User: A phenylalanine on a strand of the target, an SCP2 domain-containing protein from Virgibacillus, faces this nanobody.

The target sequence is: MLEAGRILQQMNEAINEKSSIIKDMDAVYQFNFKNSDSATYQLVIREENSFVIEGIAEKADCTLHMKTEHFTYLATGKLSGTKAFLSGKLKVEGDMRLAIRLQDLISLYNKQ

The starting nanobody is: QVQLQESGGGLVQAGGSLRLSCAAAGRTSGIVYMGWFRQAPGKEREFVGTMRWSDGRLYYADSVKGRFIISRDNAKNTVYLQMNSLKPEDTAVYYCAAIVFRPVTGQYVWYWGQGTQVTVSS

Computed backbone of the complex, before any changes:
């Protein structure tokens, strides 16, 4: 599992410890990480539960493209989502509202 | 701890139909998705479609939507792929796949079958 995949698993653990943050949320995020052989992950959020899997379980609602190193900075608060998007470090396809909501989920990981 | 066994592959003419089956055995209570992937020679393995096991909701790749139908038999822990209007481009090894929740580790993991060859001649 890539370092970004480990961070995603840790984010998912934080989300499930405070599952109220995903109450009324039903979404599939896809993370396409550059500079690796096969770095596609999905965070699947269904009915106040979430899990991370490498690969594709479902059609994604929001797909994020970025380098692994930039995701690490984003996840640790060293790079804001807005700056990543405006500078081209983060490319988003699909529902942009879900990308904005992802910052709330990342905040759980940062504060742990 | 989950064993997947595909069957039903073979040779078929373009425009024809073929039905694949995949039976799951072993510790199957943790299955959360079952579905199909395929790999043509010289290409990466490609998502074909999955079924979410809890409610039967279906997800398909655009390239097969409307031609391929995934169904199941809950009593047999079996998933099927009905392939209609087959094209030479559908020629591939088809793999059954499952996502399984493992309570001991709390992790979701893939299990794969050995694959079955589908060849569509023109």
């Amino acid at each position: 599992m890539l370092e970004a995949g480990r961070i995603l698993q840790q984010m998912n653990e934080a989300i499930n410890e405070k599952s109220s943050i995903i109450k009324d949320m039903d979404a599939v995020y896809q993370f396409n990480f550059k500079n690796s052989d096969s770095a596609t992950y999905q965070l699947v959020i269904r009915e106040e539960n979430s899990f991370v899997i490498e690969g594709i379980a479902e059609k994604a609602d929001c797909t994020l493209h970025m380098k692994t190193e930039h995701f690490t900075y984003l996840a640790t608060g060293k790079l804001s989502g807005t700056k990543a998007f405006l500078s081209g470090k983060l490319k988003v396809e699909g529902d942009m509202r879900l990308a904005i909501r992802l910052q709330d989920l990342i905040s759980l990981y940062n504060k742990q | 701890q989950v064993q997947l066994q595909e069957s039903g592959g073979g040779l078929v003419q373009a425009g024809g139909s073929l039905r694949l089956s995949c039976a799951a055995a072993g510790r199957t209570s943790g299955i959360v998705y079952m579905g199909w992937f395929r790999q043509a020679p010289g290409k990466e393995r490609e998502f074909v479609g999955t079924m979410r096991w809890s409610d039967g909701r279906l997800y398909y790749a655009d390239s097969v939507k409307g031609r391929f139908i995934i169904s199941r038999d809950n009593a047999k822990n079996t998933v099927y792929l009905q392939m209609n209007s087959l094209k030479p481009e559908d020629t591939a090894v088809y793999y059954c796949a499952a996502i399984v929740f493992r309570p001991v580790t709390g992790q979701y993991v893939w299990y794969w079958g050995q694959g079955t060859q589908v060849t569509v001649s023109s």

What surrounds that ring?

Reply: That is target F51, numbering each chain sequentially rather than by an antibody scheme. Its strand continues through V52, I53 and E54 into a loop bearing I56, A57 and E58. Binder Y33 and Y108 lie against the ring, while binder I99 and W110 meet target I53. All structures and outcomes here are computed, and none is confirmed by experiment.

User: What do L58Q, F101P, G106S and Y108F do to the binder?

Reply: The modelled interaction gets stronger, making this the best design so far. In CDR3, F108 meets target F51 as the tyrosine did, and binder I99 now reaches it too. The other three positions make no lasting contact, and no single mutation can take the credit.

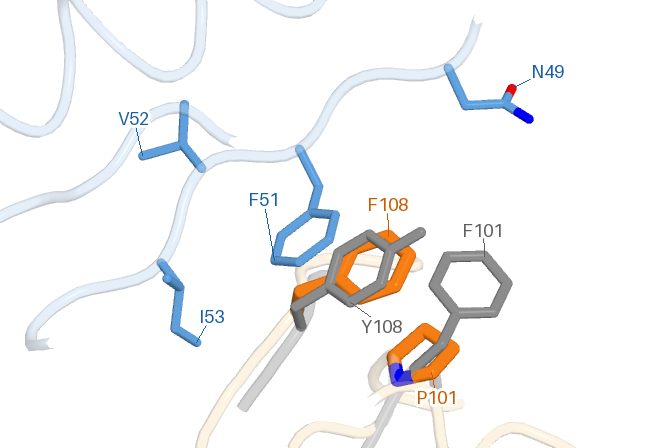
Y108F and F101P near target F51 and I53, with old side chains gray, new ones orange and target residues blue. Dashes in these pictures mark polar contacts in a single prediction; a bond that most other predictions lack is treated as absent in the text.

User: Building on that, what about R52W, Y59F, I99V and F108R?

Reply: They are predicted to weaken binding sharply and are dropped. No reliable pose emerges. Arginine at 108 would put a charge against target F51, but any of the four could contribute.

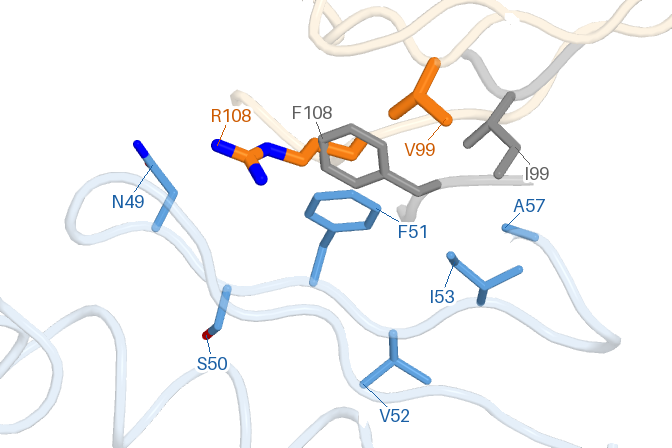
F108R and I99V near target F51, I53 and A57.

User: And I99V alone?

Reply: It is predicted to be neutral, so I99 stays. The shorter CDR3 side chain keeps target I53 but loses F51 and A57. New contacts from binder Y33 and Y59 may compensate.

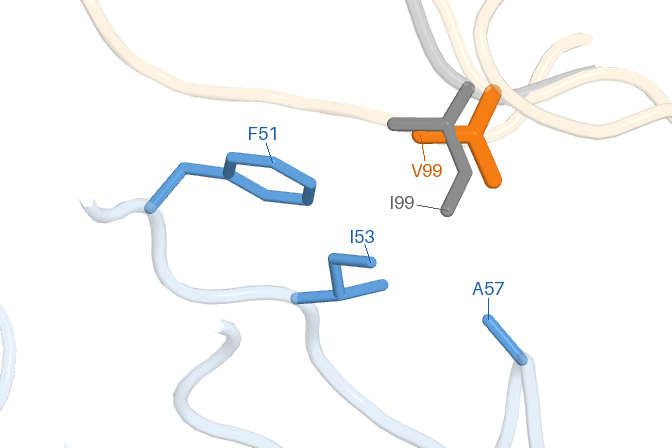
I99V beside target F51, I53 and A57.

User: How does T50Y in CDR2 fare?

Reply: It is computed to be highly unfavorable and is discarded. Threonine hydrogen-bonds to the backbone of target A57, whereas the variant cannot be placed with confidence. A ring probably has no room so near that loop.

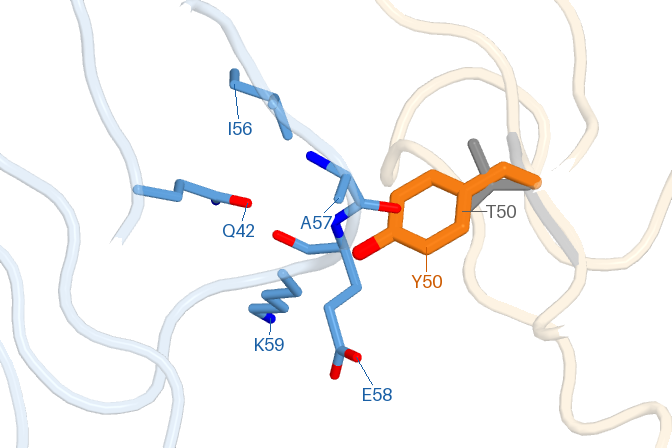
T50Y overlaid on the earlier pose, near target I56, A57 and E58.

User: What happens with V32P, P103R, F108Y and W110R?

Reply: The modelled interaction gets much weaker, so none is kept. The pose becomes uncertain. Binder W110 covered target I53, I56 and A57 and bonded to the E54 backbone. Arginine may suit that nonpolar surface poorly, though its effect is not isolated.

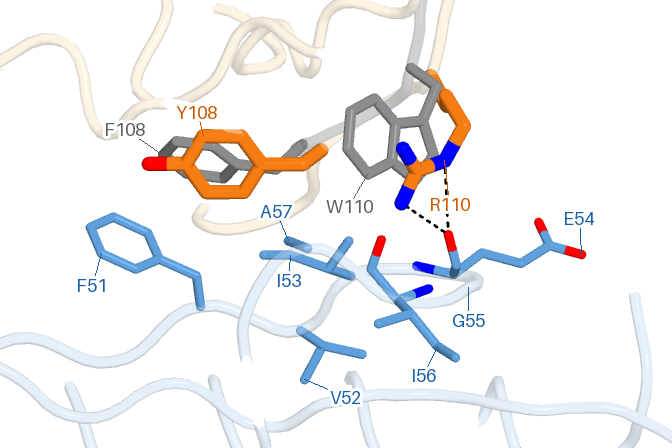
W110R and F108Y near target F51, I53 and I56.

User: What about V104S, Q107L and F108L in CDR3?

Reply: This variant is predicted to boost binding and becomes the best design so far. L107 reaches target Q9 and V52, where glutamine had no steady partner. L108 touches target F51 and I53 and forms backbone hydrogen bonds with V52 and E54, as paired strands do. That pairing plausibly outweighs binder W110 losing target I53 and E54. Position 104 still has no steady contact.

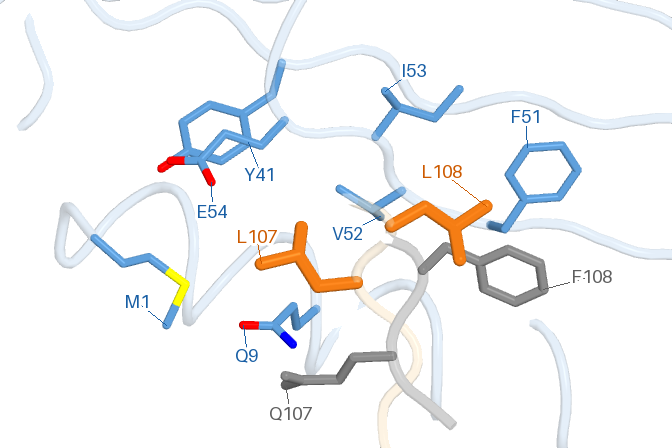
F108L and Q107L near target Q9, F51, V52 and I53.

User: From there, what do Y33W, S106W and W110N do?

Reply: They are predicted to be severely deleterious and are left behind. No dependable pose remains to explain why. Binder Y33, in CDR1, had hydrogen-bonded to target E58, and W110 to the I56 backbone. Both are replaced, while a bulky ring arrives where S106 only skimmed the target.

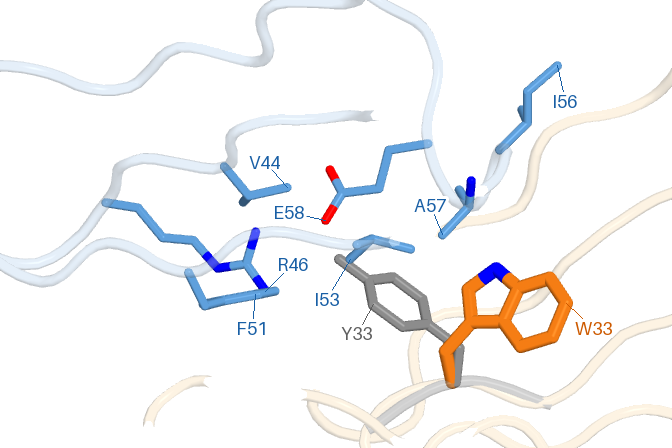
Y33W overlaid on the earlier pose, near target I53, A57 and E58.

User: What does L107V do?

Reply: It is predicted to strengthen binding and joins the best design so far. Valine keeps target Q9 and V52 and adds M1, Y41 and E54, while binder T105 gains a hydrogen bond to target E13. Compact and suited to strands, valine probably nestles better between the target's helix and sheet.

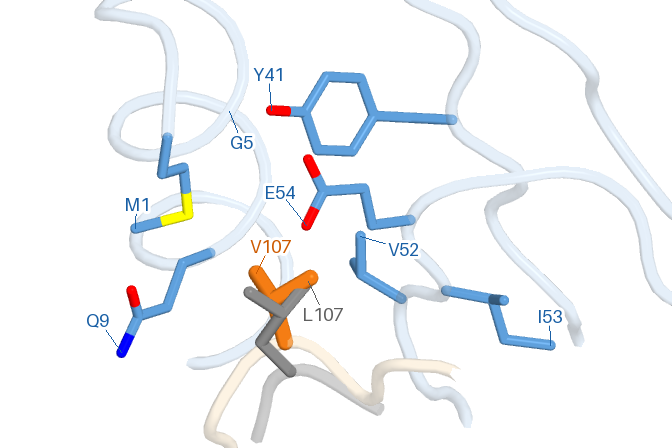
L107V among target M1, Q9, Y41, V52 and E54.

User: And L108F next door?

Reply: The modelled interaction becomes far weaker, so leucine stays. Phenylalanine keeps the same partners and backbone bonds, which leaves the size of the drop unexplained. However, binder F47 and Y59 lose target I56, and binder T50 loses its side-on contact with A57. The ring served in earlier designs, but with the strands paired it may tilt the binder off that loop.

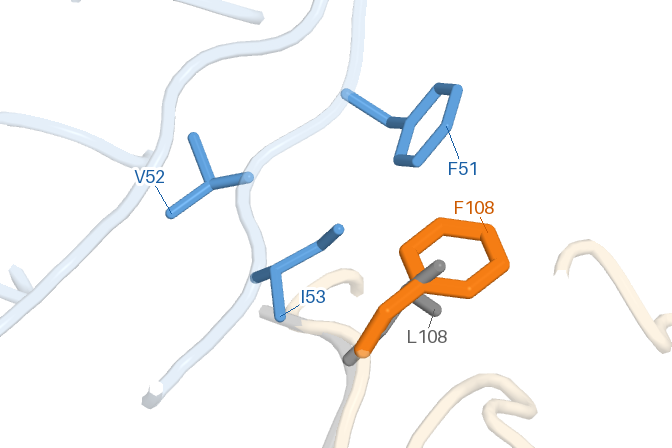
L108F beside target F51, V52 and I53.

User: How do Y33I, T105N, V107E and L108W fare?

Reply: They are predicted to diminish binding greatly and are not retained. Binder I33 loses target F51, I53 and the E58 hydrogen bond, and N105 lets go of target E13. Binder E107 merely brushes target Q9, and W108 lacks the strand pairing. The damage is too widespread to assign to one mutation.

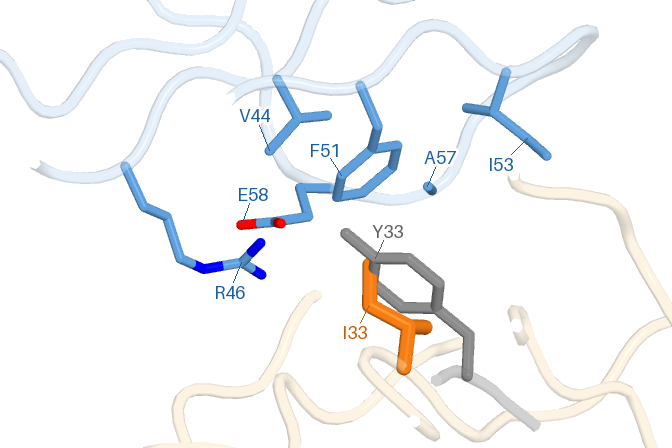
Y33I near target F51, I53, A57 and E58.

User: What about Y59F by itself?

Reply: The modelled interaction is essentially unchanged, and Y59 stays. The CDR2 ring still rests against target E58 but leaves I56 and K59, so the hydroxyl seems dispensable.

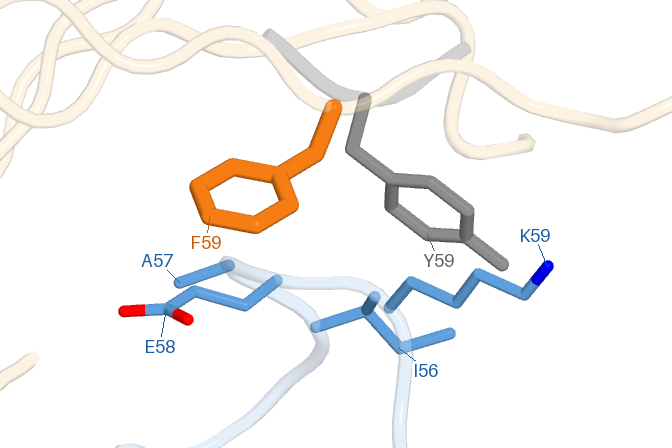
Y59F beside target I56, E58 and K59.

User: What comes of R52A, I99Y and S106D?

Reply: The variant is computed to be very unfavorable and is set aside. Its placement is unreliable. Alanine cannot form the salt bridge that binder R52 makes with target E58, and tyrosine at 99 might crowd target I53.

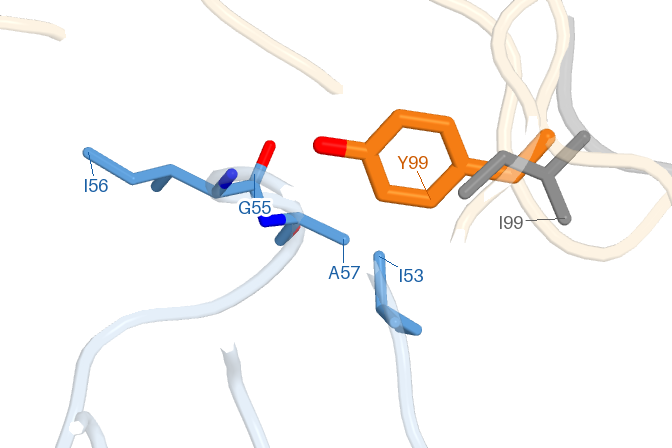
I99Y overlaid on the earlier pose, near target I53 and A57.

User: And T50I, R52Y and I99V?

Reply: These are predicted to weaken binding greatly, so none carries forward. Binder I50 only grazes target A57, without the hydrogen bond. Binder Y52 touches target R46 and F51, removing a like-charge pairing but also the E58 salt bridge. V99 keeps target I53, so the lost polar bonds are likelier causes.

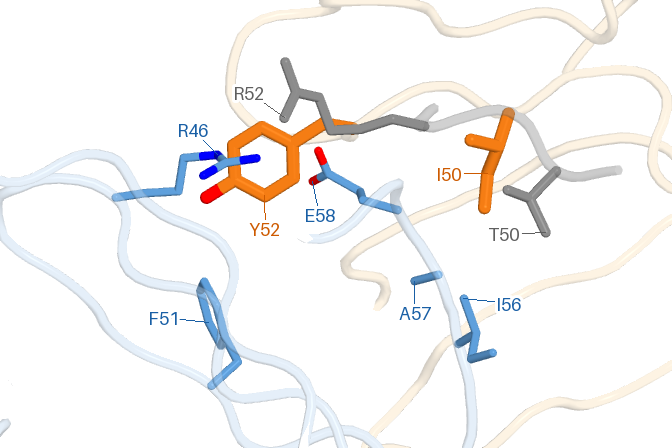
R52Y and T50I near target R46, A57 and E58.

User: What do Y33P, R52S, Y59N and S106T do?

Reply: The modelled interaction gets much weaker, and the variant is dropped. The binder shifts, with P33 out of steady contact and N59 keeping only target K59. Binder S52 hydrogen-bonds to target E58 and T106 stays marginal, which probably cannot make up for two missing rings.

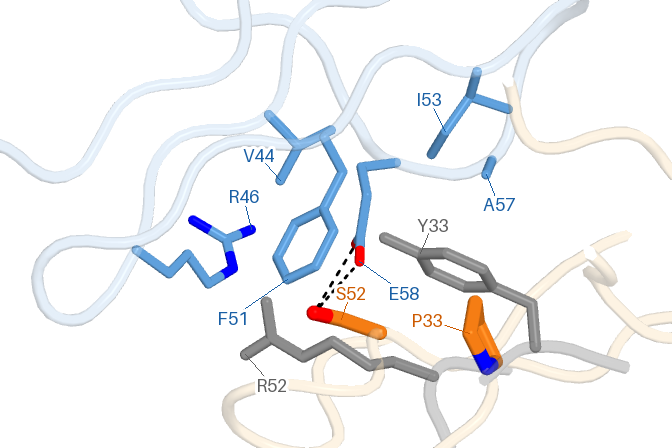
Y33P and R52S near target R46, F51 and E58.

User: What about Y33F, I99V, S106A and V107I?

Reply: Together they are predicted to be highly deleterious and are discarded. No trustworthy pose shows the cause. Binder F33 lacks the hydroxyl that could bond to target E58, and isoleucine adds bulk at 107, so even conservative mutations may add up.

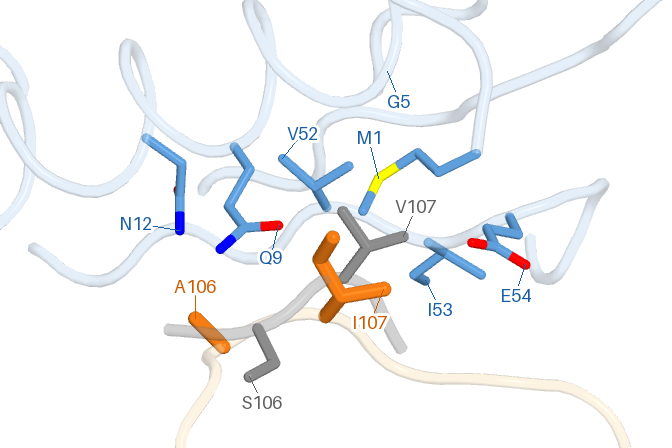
V107I and S106A near target Q9, N12 and V52.

User: How do Y59K, V107I and L108F fare?

Reply: They are predicted to diminish binding steeply and are not adopted. Binder K59 has no steady contact, and I107 loses target Y41. The strand pairing survives, but binder F47 and T50 lose their hold on target I56 and A57. This resembles L108F alone, which may explain much of the drop.

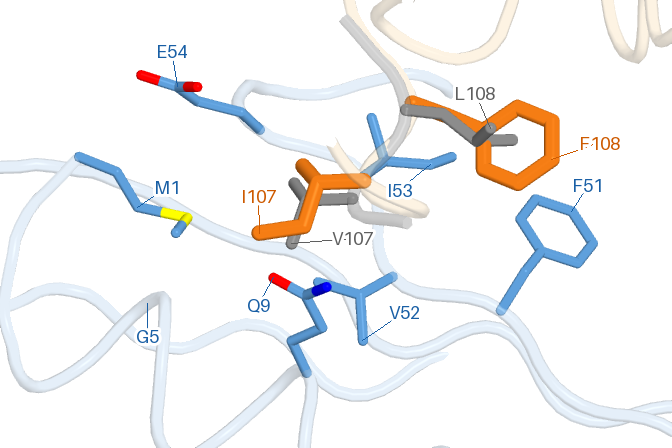
V107I and L108F near target Q9, F51 and V52.

User: And T50W?

Reply: It is computed to be very unfavorable, so T50 stays. The complex has no convincing pose. As with tyrosine, a large ring probably cannot fit where threonine bonds to the target A57 backbone.

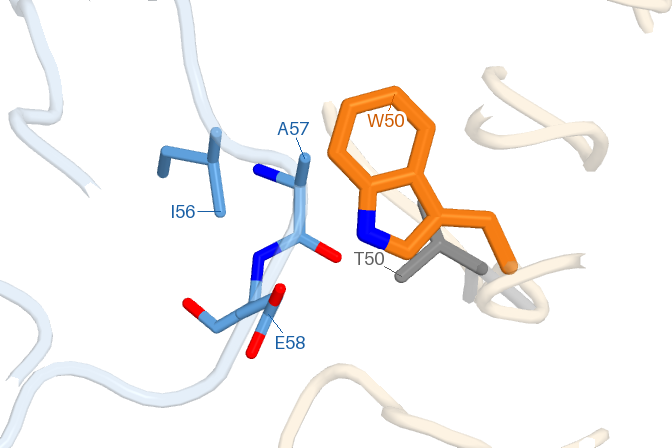
T50W overlaid on the earlier pose, near target I56, A57 and E58.

User: Which design is best overall?

Reply: The one completed by L107V, whose predicted binding is far stronger than the start's, with a confidently modelled interface. It carries L58Q, F101P, V104S, G106S, Q107V and Y108L.

Its sequence is: QVQLQESGGGLVQAGGSLRLSCAAAGRTSGIVYMGWFRQAPGKEREFVGTMRWSDGRQYYADSVKGRFIISRDNAKNTVYLQMNSLKPEDTAVYYCAAIVPRPSTSVLVWYWGQGTQVTVSS

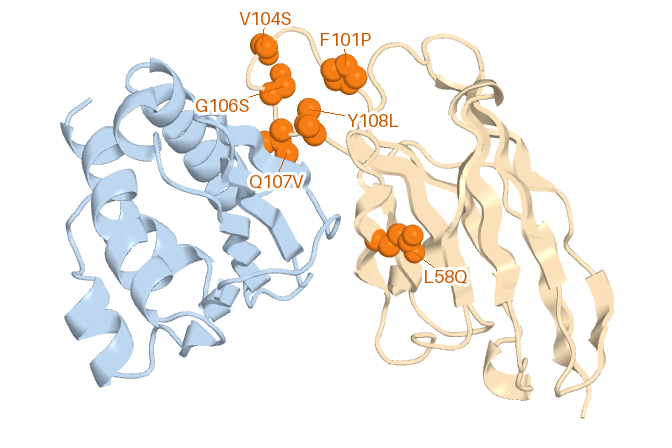
The final complex, target pale blue and binder pale orange, with side chains that differ from the start as orange spheres.

User: What does this target want from a binder?

Reply: The predictions favor a CDR3 that pairs its backbone with target V52 and E54, with compact nonpolar side chains: valine at binder 107, toward the helix, and leucine at 108, over target F51 and I53. At the target loop they favor a small hydrogen-bonding residue at binder 50, against A57.

Binder Y33 and R52 make polar bonds to target E58, and W110 covers I56 and A57. These seem worth keeping, though they change only alongside other mutations. Valine at binder 99 and phenylalanine at 59 are each tolerated without gain. The clearest things to avoid are large rings at binder 50 and, once the strands pair, an aromatic ring at 108.